# Redesigning a minibinder for a Listeria DNA-binding domain-containing protein

The target was a DNA-binding domain-containing protein from Listeria, possibly just one domain of it.

Target sequence: MEIKTETSGSASTYTVSNADKLALTFVVSGGESWIQVTNASGSSLFGGLIADGETKTIDLAGSKSAKVTIGNATPVTFKINDQVADLAKDAITQKLTINLTDSTSTDTGTSSSSAQ

Starting minibinder: SNMSVEEIREEMRKLLKEIKELPKEEQPISLEGYEKVYNDPKLLEKFGAVVLEQIMEFLERKQ

This is the structural model for those sequences.
């Protein structure tokens, strides 16, 4: 599984490839945080406080996209399908977008007909 | 935003009242969390602005 991360200020976009589904994990230590997860339809899958020493996993139930608000990123370790995904360095409140893609666009373009 | 903690609290109070007037099946799953932040001054100071934004986004979708 590959995660491509694009960060602009306090917003990060994660493009995930070579996975069948998405599950998001928030490991909180050394503080607490408000975390909200919504799917592509805008429906909330989780919203609440995660306390110091707690871990929360939100299964996206087959959805290929999610949006996350992290109220306090300092104590938070973020994982996509158990793989650590980086958060923005200096922002306390962060907005994340996670997209699951069907295929990996690799830099090894062995496809027989396409030129760049 | 430039809202004070007291302004955030008052706005949350009004919007939480509006949410509670909705049928139970239309209320957000986050309502318990919203109320926990609203009722705890330390949580309100830390998270009030971000939670208020989430409440407002919920109500915008309800129209």
């Amino acid at each position: 599984m590959e995660i491509k991360t694009e960060t602009s200020g306090s917003a990060s976009t994660y493009t995930v490839s070579n996975a069948d589904k998405l599950a998001l994990t928030f490991v909180v230590s050394g503080g607490e945080s408000w975390i909200q997860v919504t799917n592509a339809s805008g429906s909330s899958l989780f919203g609440g406080l995660i306390a110091d020493g707690e871990t929360k996993t939100i299964d996206l139930a087959g959805s290929k996209s999610a949006k996350v608000t992290i109220g306090n990123a300092t104590p938070v370790t973020f994982k996509i399908n158990d793989q650590v995904a980086d958060l923005a360095k200096d922002a306390i409140t962060q907005k994340l977008t996670i997209n699951l893609t069907d295929s990996t666009s690799t830099d090894t373009g062995t496809s027989s007909s396409s030129a760049q | 935003s430039n809202m004070s903690v007291e302004e955030i609290r008052e706005e949350m109070r009004k919007l939480l009242k509006e949410i509670k007037e909705l049928p139970k099946e239309e209320q957000p799953i986050s309502l318990e969390g919203y109320e926990k932040v609203y009722n705890d001054p330390k949580l309100l100071e830390k998270f009030g602005a971000v939670v208020l934004e989430q409440i407002m986004e919920f109500l915008e979708r309800k129209q």

All structures and binding effects described here were computed, and none was measured.

## 1. Position 51 to methionine

The first variant, p.Val51Met, was predicted to bind worse than the starting design, which remained the template. Val51, in the binder's third helix, rested against the target's Trp34, and methionine did too. The differences appeared nearby. The binder's Ser30 gained contact with Trp34 and its Tyr34 formed a hydrogen bond to the target's Gln36, but its Val37 lost touch with the target's Trp34 and Leu49. The longer side chain may have disturbed the fit of its neighbours.

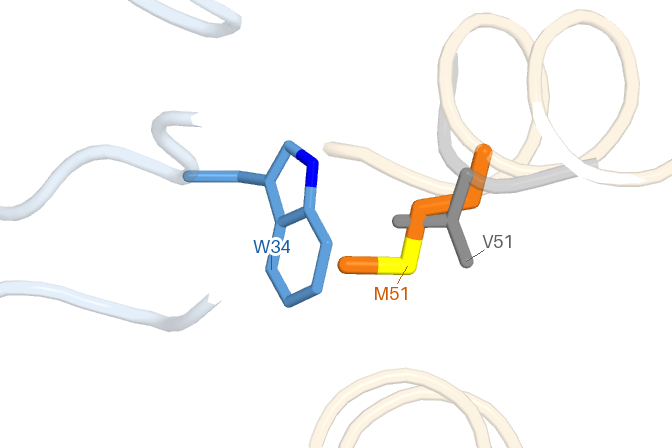
The p.Val51Met substitution beside the target's Trp34, with the old side chain in gray, the new one in orange and the target in blue. Dashes in these pictures mark polar contacts in a single prediction; the text goes by what most predictions agree on, which may be fewer bonds.

## 2. Positions 47 and 57

Combining p.Phe47Leu with p.Glu57Asp, both in helix 3, made binding less likely by the model, and neither was kept. Phe47 had spread across the target's Glu32, Ser33, Trp34, Leu49, Gly71 and Asn72. Leucine reached only Trp34 and Gly71, although the binder's Leu43 and Val50 picked up contacts with Glu32 and Gly71, respectively. Neither acid at position 57 touched the target consistently. Losing the broad aromatic ring was the likelier cause, but the pairing left that unproven.

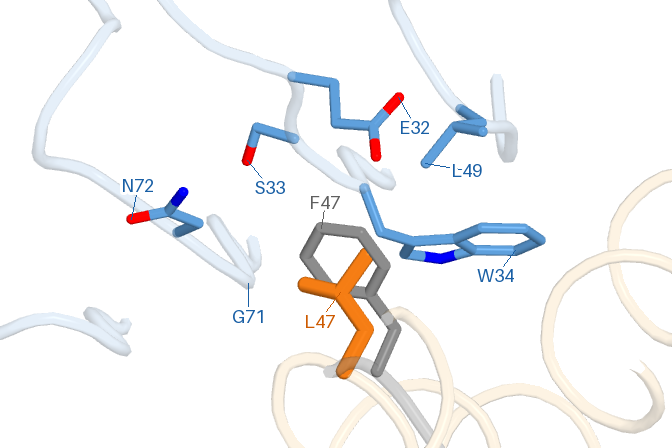
The p.Phe47Leu substitution with the target's Glu32, Ser33, Trp34, Leu49, Gly71 and Asn72.

## 3. Positions 34 and 43

With p.Tyr34Asp and p.Leu43Asn, the binder was predicted to bind far worse, so the template stood. Tyr34 in helix 2 had lain against the target's Trp34, and Leu43 in helix 3 against the target's Leu49. The variant could not be placed on the target with confidence. Small polar side chains are plausibly poor partners for these greasy residues, though the blame could not be divided between the two substitutions.

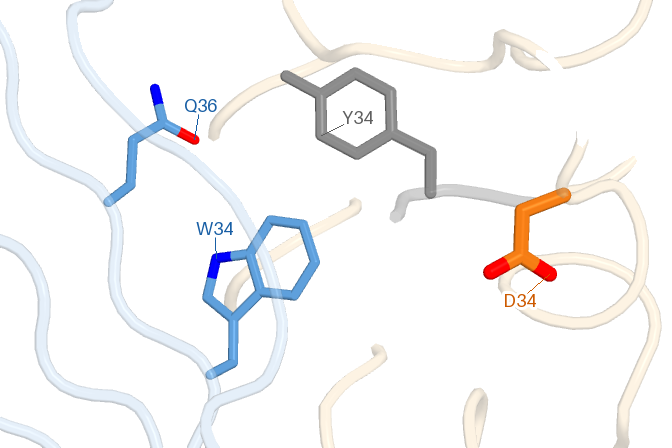
The p.Tyr34Asp substitution near the target's Trp34 and Gln36, with the variant laid onto the earlier design's pose.

## 4. Position 54 to glutamate

The variant p.Gln54Glu was predicted to bind better and became the template. From helix 3, glutamine had hydrogen-bonded to the target's Gln36 and Thr69. Glutamate kept the bond and contact with Gln36, gave up Thr69, and both touched and hydrogen-bonded to the target's Trp34. A carboxylate is a good acceptor for a tryptophan ring's NH, so this may have added a polar anchor on a residue the binder already surrounded.

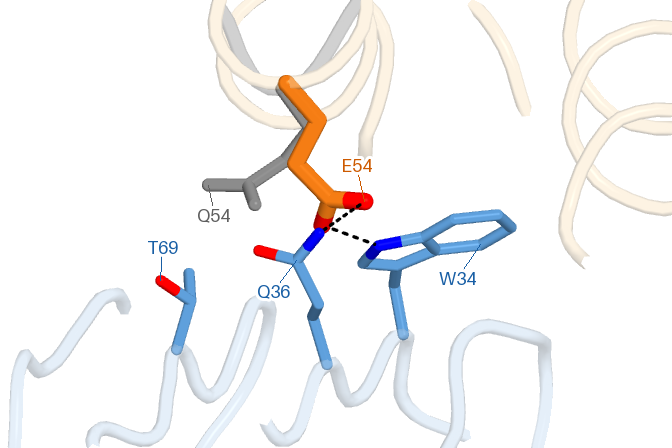
The p.Gln54Glu substitution with the target's Trp34, Gln36 and Thr69.

## 5. Positions 29 and 61

Next came p.Ile29Glu with p.Arg61Glu, a pair that the model rated far less likely to bind. Both were dropped. Ile29, in a binder loop, had leaned on the target's Ser44, Leu45 and Phe46, whereas glutamate found no lasting partner. The adjacent Ser30 also lost the target's Gly47. In helix 3, Arg61 had hydrogen-bonded to the backbone of the target's Ser41 and touched Gly42, which glutamate merely grazed. Arginine can donate hydrogen bonds to backbone carbonyls and glutamate cannot, but two sites changed together, and either might have mattered.

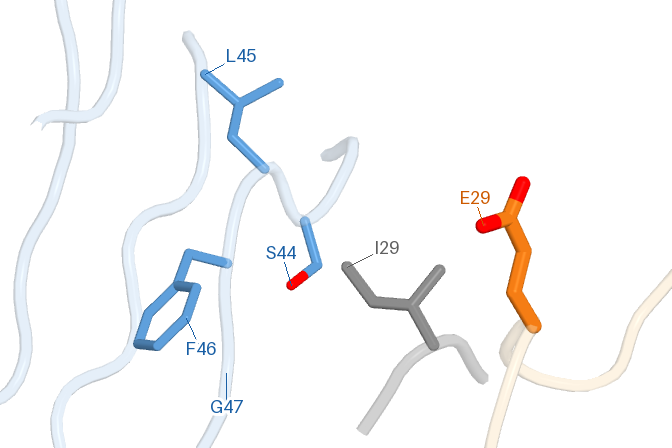
The p.Ile29Glu substitution beside the target's Ser44, Leu45, Phe46 and Gly47.

## 6. Position 33 to glutamine

Binding became more likely, by the model, with p.Gly33Gln, which joined Glu54 in the template. Glycine in helix 2 had only brushed the target's Trp34. Glutamine lay against the target's Trp34 and Gly48 and hydrogen-bonded to the backbone of Leu49. It apparently filled unused space while offering an amide to an exposed strand. The binder's Ile29 meanwhile lost its contacts with the target's Ser44 and Phe46.

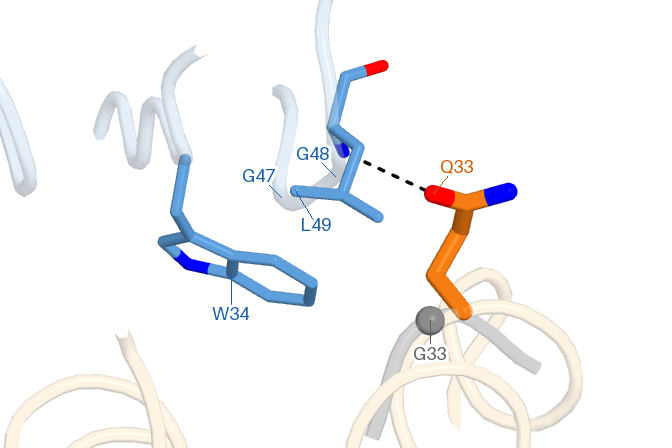
The p.Gly33Gln substitution with the target's Trp34, Gly47, Gly48 and Leu49.

## 7. Position 50 to leucine

The p.Val50Leu variant was predicted to bind about as well as the template and was not adopted. Val50 in helix 3 had touched the target's Trp34 and Thr69. Leucine kept Thr69 and reached the target's Gly71 and Thr93, but left Trp34, while the binder's Lys36 lost the target's Leu49. The gains and losses seemed to cancel.

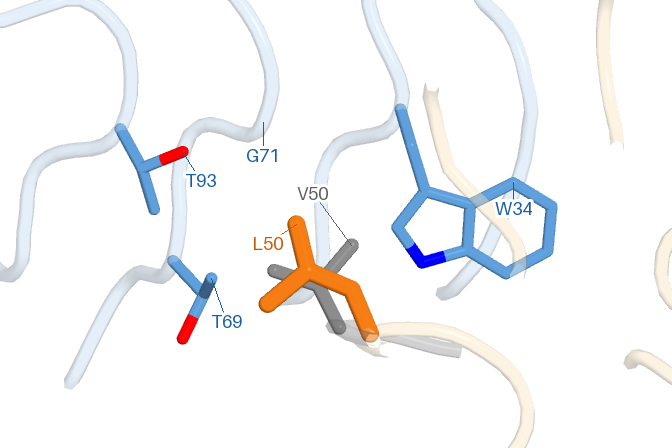
The p.Val50Leu substitution among the target's Trp34, Thr69, Gly71 and Thr93.

## 8. Positions 47 and 54

A variant carrying p.Phe47Ile and p.Glu54Thr was predicted to bind far worse and was set aside. It had no reliable bound arrangement to inspect. In the template, Phe47 had covered the patch around the target's Trp34, and Glu54 had hydrogen-bonded to that tryptophan. Both replacements were shorter and branched close to the backbone, so they may have lacked the reach, besides being less comfortable in a helix. Their separate effects remained unknown.

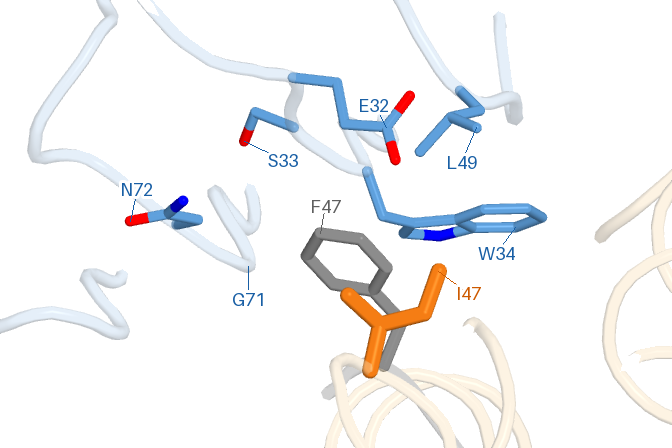
The p.Phe47Ile substitution with the target's Glu32, Ser33, Trp34, Leu49, Gly71 and Asn72.

## 9. Positions 43 and 54

Together, p.Leu43His and the reversion p.Glu54Gln left predicted binding essentially unchanged, and the template kept Leu43 and Glu54. Histidine preserved the contact with the target's Leu49 and added a hydrogen bond to the target's Glu32. Gln54 traded the bond to the target's Trp34 for one to Thr69, and the binder's Arg61 gained a bond to the target's Ser41 backbone. Since glutamate had done better at position 54 earlier, histidine may have offset the reversion, though it was not tested alone.

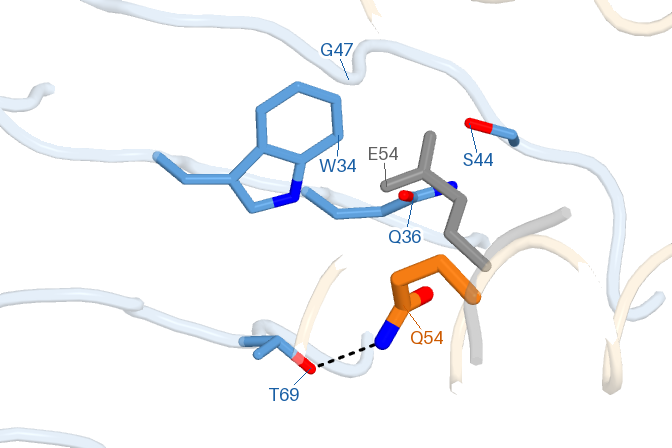
The p.Glu54Gln substitution with the target's Trp34, Gln36, Ser44, Gly47 and Thr69.

## 10. Positions 4 and 29

The pair p.Ser4Thr and p.Ile29Glu was predicted to bind better, and both entered the template. Neither new loop residue held a steady contact with the target. Ser4 had not either, and Ile29 by now only skimmed the target's Leu45. The one gain was between the binder's Val50 and the target's Gly71, so the contacts did little to explain the result.

This outcome cast suspicion on p.Arg61Glu in variant 5. However, Ile29 had made more contacts in that earlier template and might have been costlier to replace then.

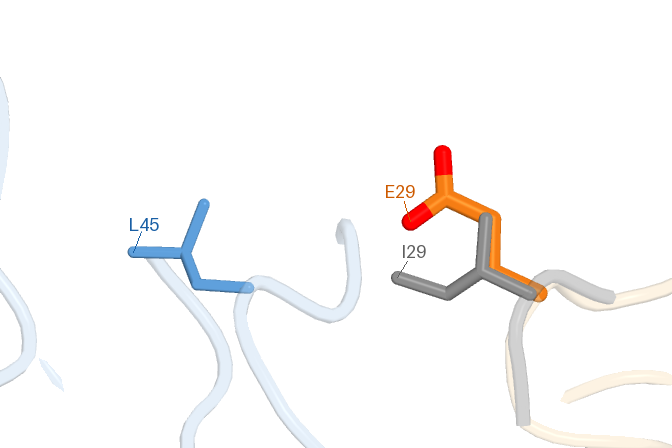
The p.Ile29Glu substitution near the target's Leu45.

## 11. Position 34 to isoleucine

By the model, p.Tyr34Ile was less likely to bind, so tyrosine stayed. Isoleucine still touched the target's Trp34 from helix 2, but the binder's Ser30 lost its hydrogen bond to the backbone of the target's Gly47. Being hydrophobic was apparently not enough here. The flat tyrosine ring may have fitted the tryptophan better and helped position the nearby binder loop.

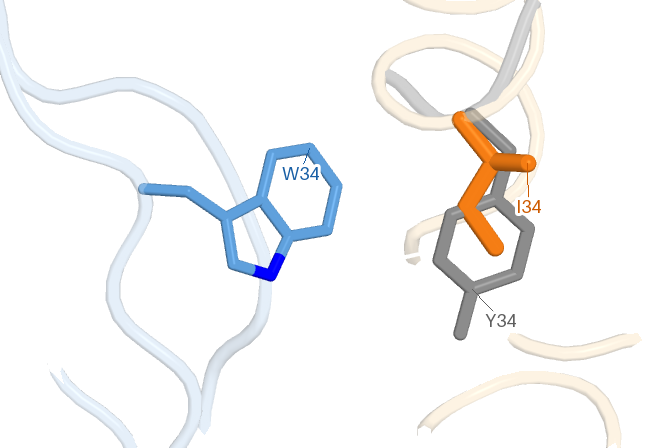
The p.Tyr34Ile substitution beside the target's Trp34.

## 12. Positions 50 and 54

Pairing p.Val50Leu with p.Glu54Phe gave a variant predicted to bind worse, and the template was retained. Leu50 kept the target's Trp34 and Thr69 but lost Gly71. Phe54 touched the target's Trp34, Gln36 and Thr69, yet could not form glutamate's hydrogen bond. Also gone were the salt bridge from the binder's Glu53 to the target's Lys95 and the bond from the binder's Arg61 to the target's Gly42 backbone. Leucine alone had been neutral on an earlier template, suggesting that the bulky ring, or the combination, unsettled helix 3.

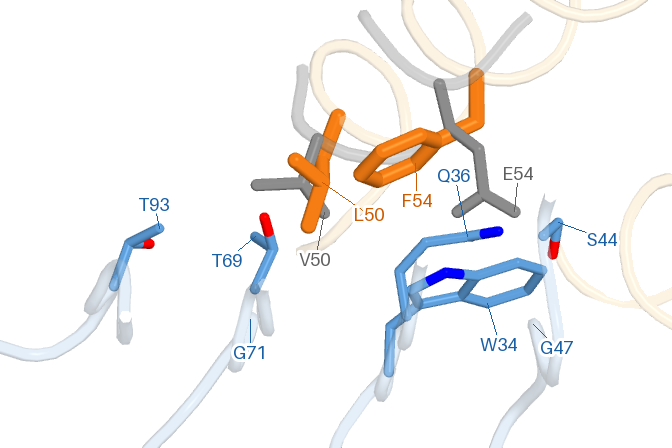
The p.Glu54Phe and p.Val50Leu substitutions with the target's Trp34, Gln36, Thr69, Gly71 and Thr93.

## 13. Position 51 to leucine

The single substitution p.Val51Leu was predicted to bind far worse and was discarded. Leucine still met the target's Trp34, but the binder's neighbouring Val50 lost both Trp34 and the target's Gly71. As with methionine, a larger residue kept its own contact while a nearby valine lost its hold. The space at position 51 seemed too tight for more than valine.

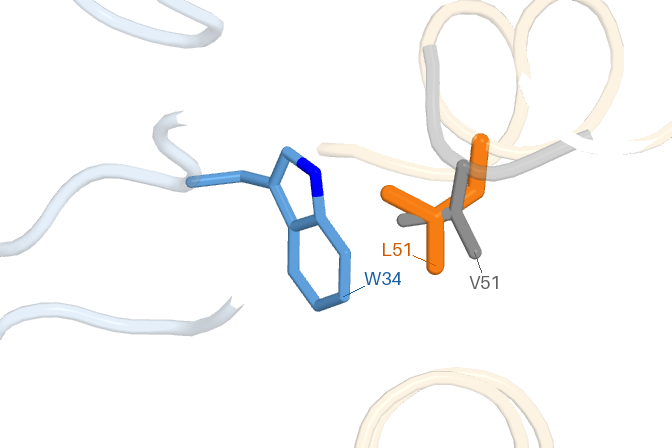
The p.Val51Leu substitution beside the target's Trp34.

## 14. Position 57 to threonine

Predicted binding hardly moved with p.Glu57Thr, which was not carried forward. Glu57 in helix 3 had only a faint contact with the target's Gln36, and threonine had no consistent one. There was apparently little to lose.

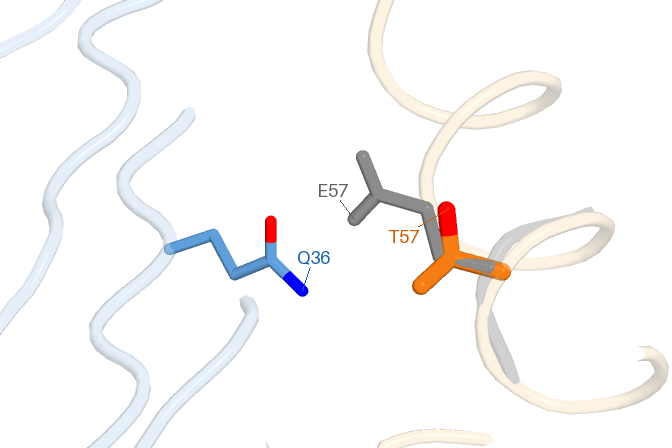
The p.Glu57Thr substitution near the target's Gln36.

## 15. Position 57 to tyrosine

The model found p.Glu57Tyr about as likely to bind as the template, which again kept glutamate. In place of the faint contact with the target's Gln36, tyrosine reached the target's loop residue Gly42 and hydrogen-bonded to its backbone. That brought no clear benefit, perhaps because a bond at the edge of an interface mostly replaces one to water.

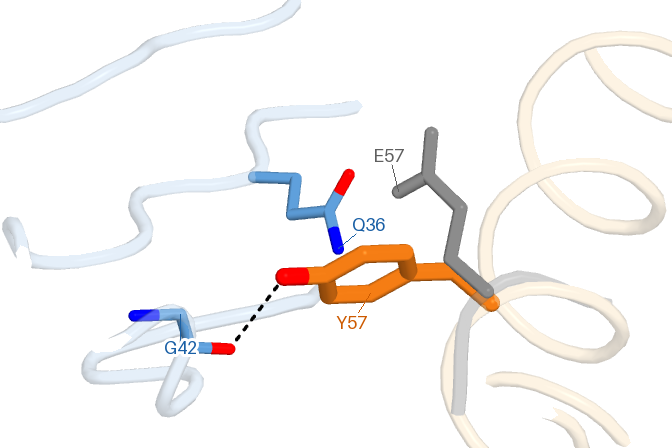
The p.Glu57Tyr substitution with the target's Gln36 and Gly42.

## 16. Position 33 to glutamate

With p.Gln33Glu, the design was predicted to bind far worse, and glutamine was kept. Gln33 had nestled against the target's Trp34 and Gly48 while hydrogen-bonding to the Leu49 backbone. The model found no convincing placement for the variant. Glutamate is nearly the same shape, but it cannot donate a hydrogen bond and may have put a charge in a sheltered spot. The same exchange that had helped at position 54 was strongly disfavored here.

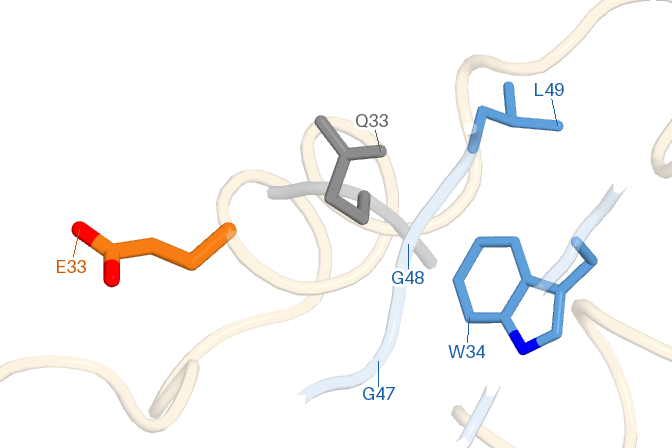
The p.Gln33Glu substitution near the target's Trp34, Gly47, Gly48 and Leu49, with the variant laid onto the earlier design's pose.

## What this target wants from a binder

The best design was variant 10, carrying p.Ser4Thr, p.Ile29Glu, p.Gly33Gln and p.Gln54Glu. It was predicted to bind far better than the starting design, with a confidently modelled interface.

Final minibinder: SNMTVEEIREEMRKLLKEIKELPKEEQPESLEQYEKVYNDPKLLEKFGAVVLEEIMEFLERKQ

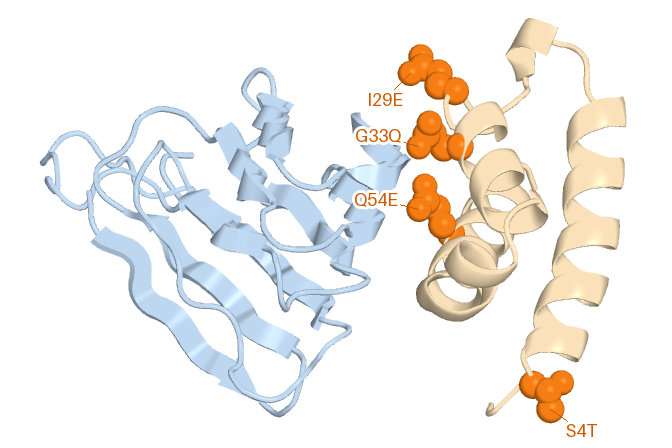
The final complex, with the target in pale blue, the binder in pale orange and the side chains that differ from the start as orange spheres.

The predictions favored a close fit around the target's Trp34 and neighbouring Leu49. On the binder, that meant aromatic rings at positions 34 and 47, compact valine at 51 and valine or leucine at 50, supported by Val37 and Leu43. The case for Phe47 rested on its broad contacts and on paired substitutions.

Around this core, the model favored a neutral amide at binder position 33 for the target's Leu49 backbone, and glutamate at 54 for Trp34. The binder's Ser30, Glu53 and Arg61 added polar links to the target's Gly47, Lys95 and Gly42, respectively, though none was changed alone. Position 57 tolerated very different side chains, and position 29 accepted glutamate once its contacts had faded.

The predictions argued against enlarging binder residue 51, placing an acid at 33 or giving up the ring at 34. Less certainly, they disfavored shrinking 47, putting threonine or phenylalanine at 54, and reversing the charge at 61.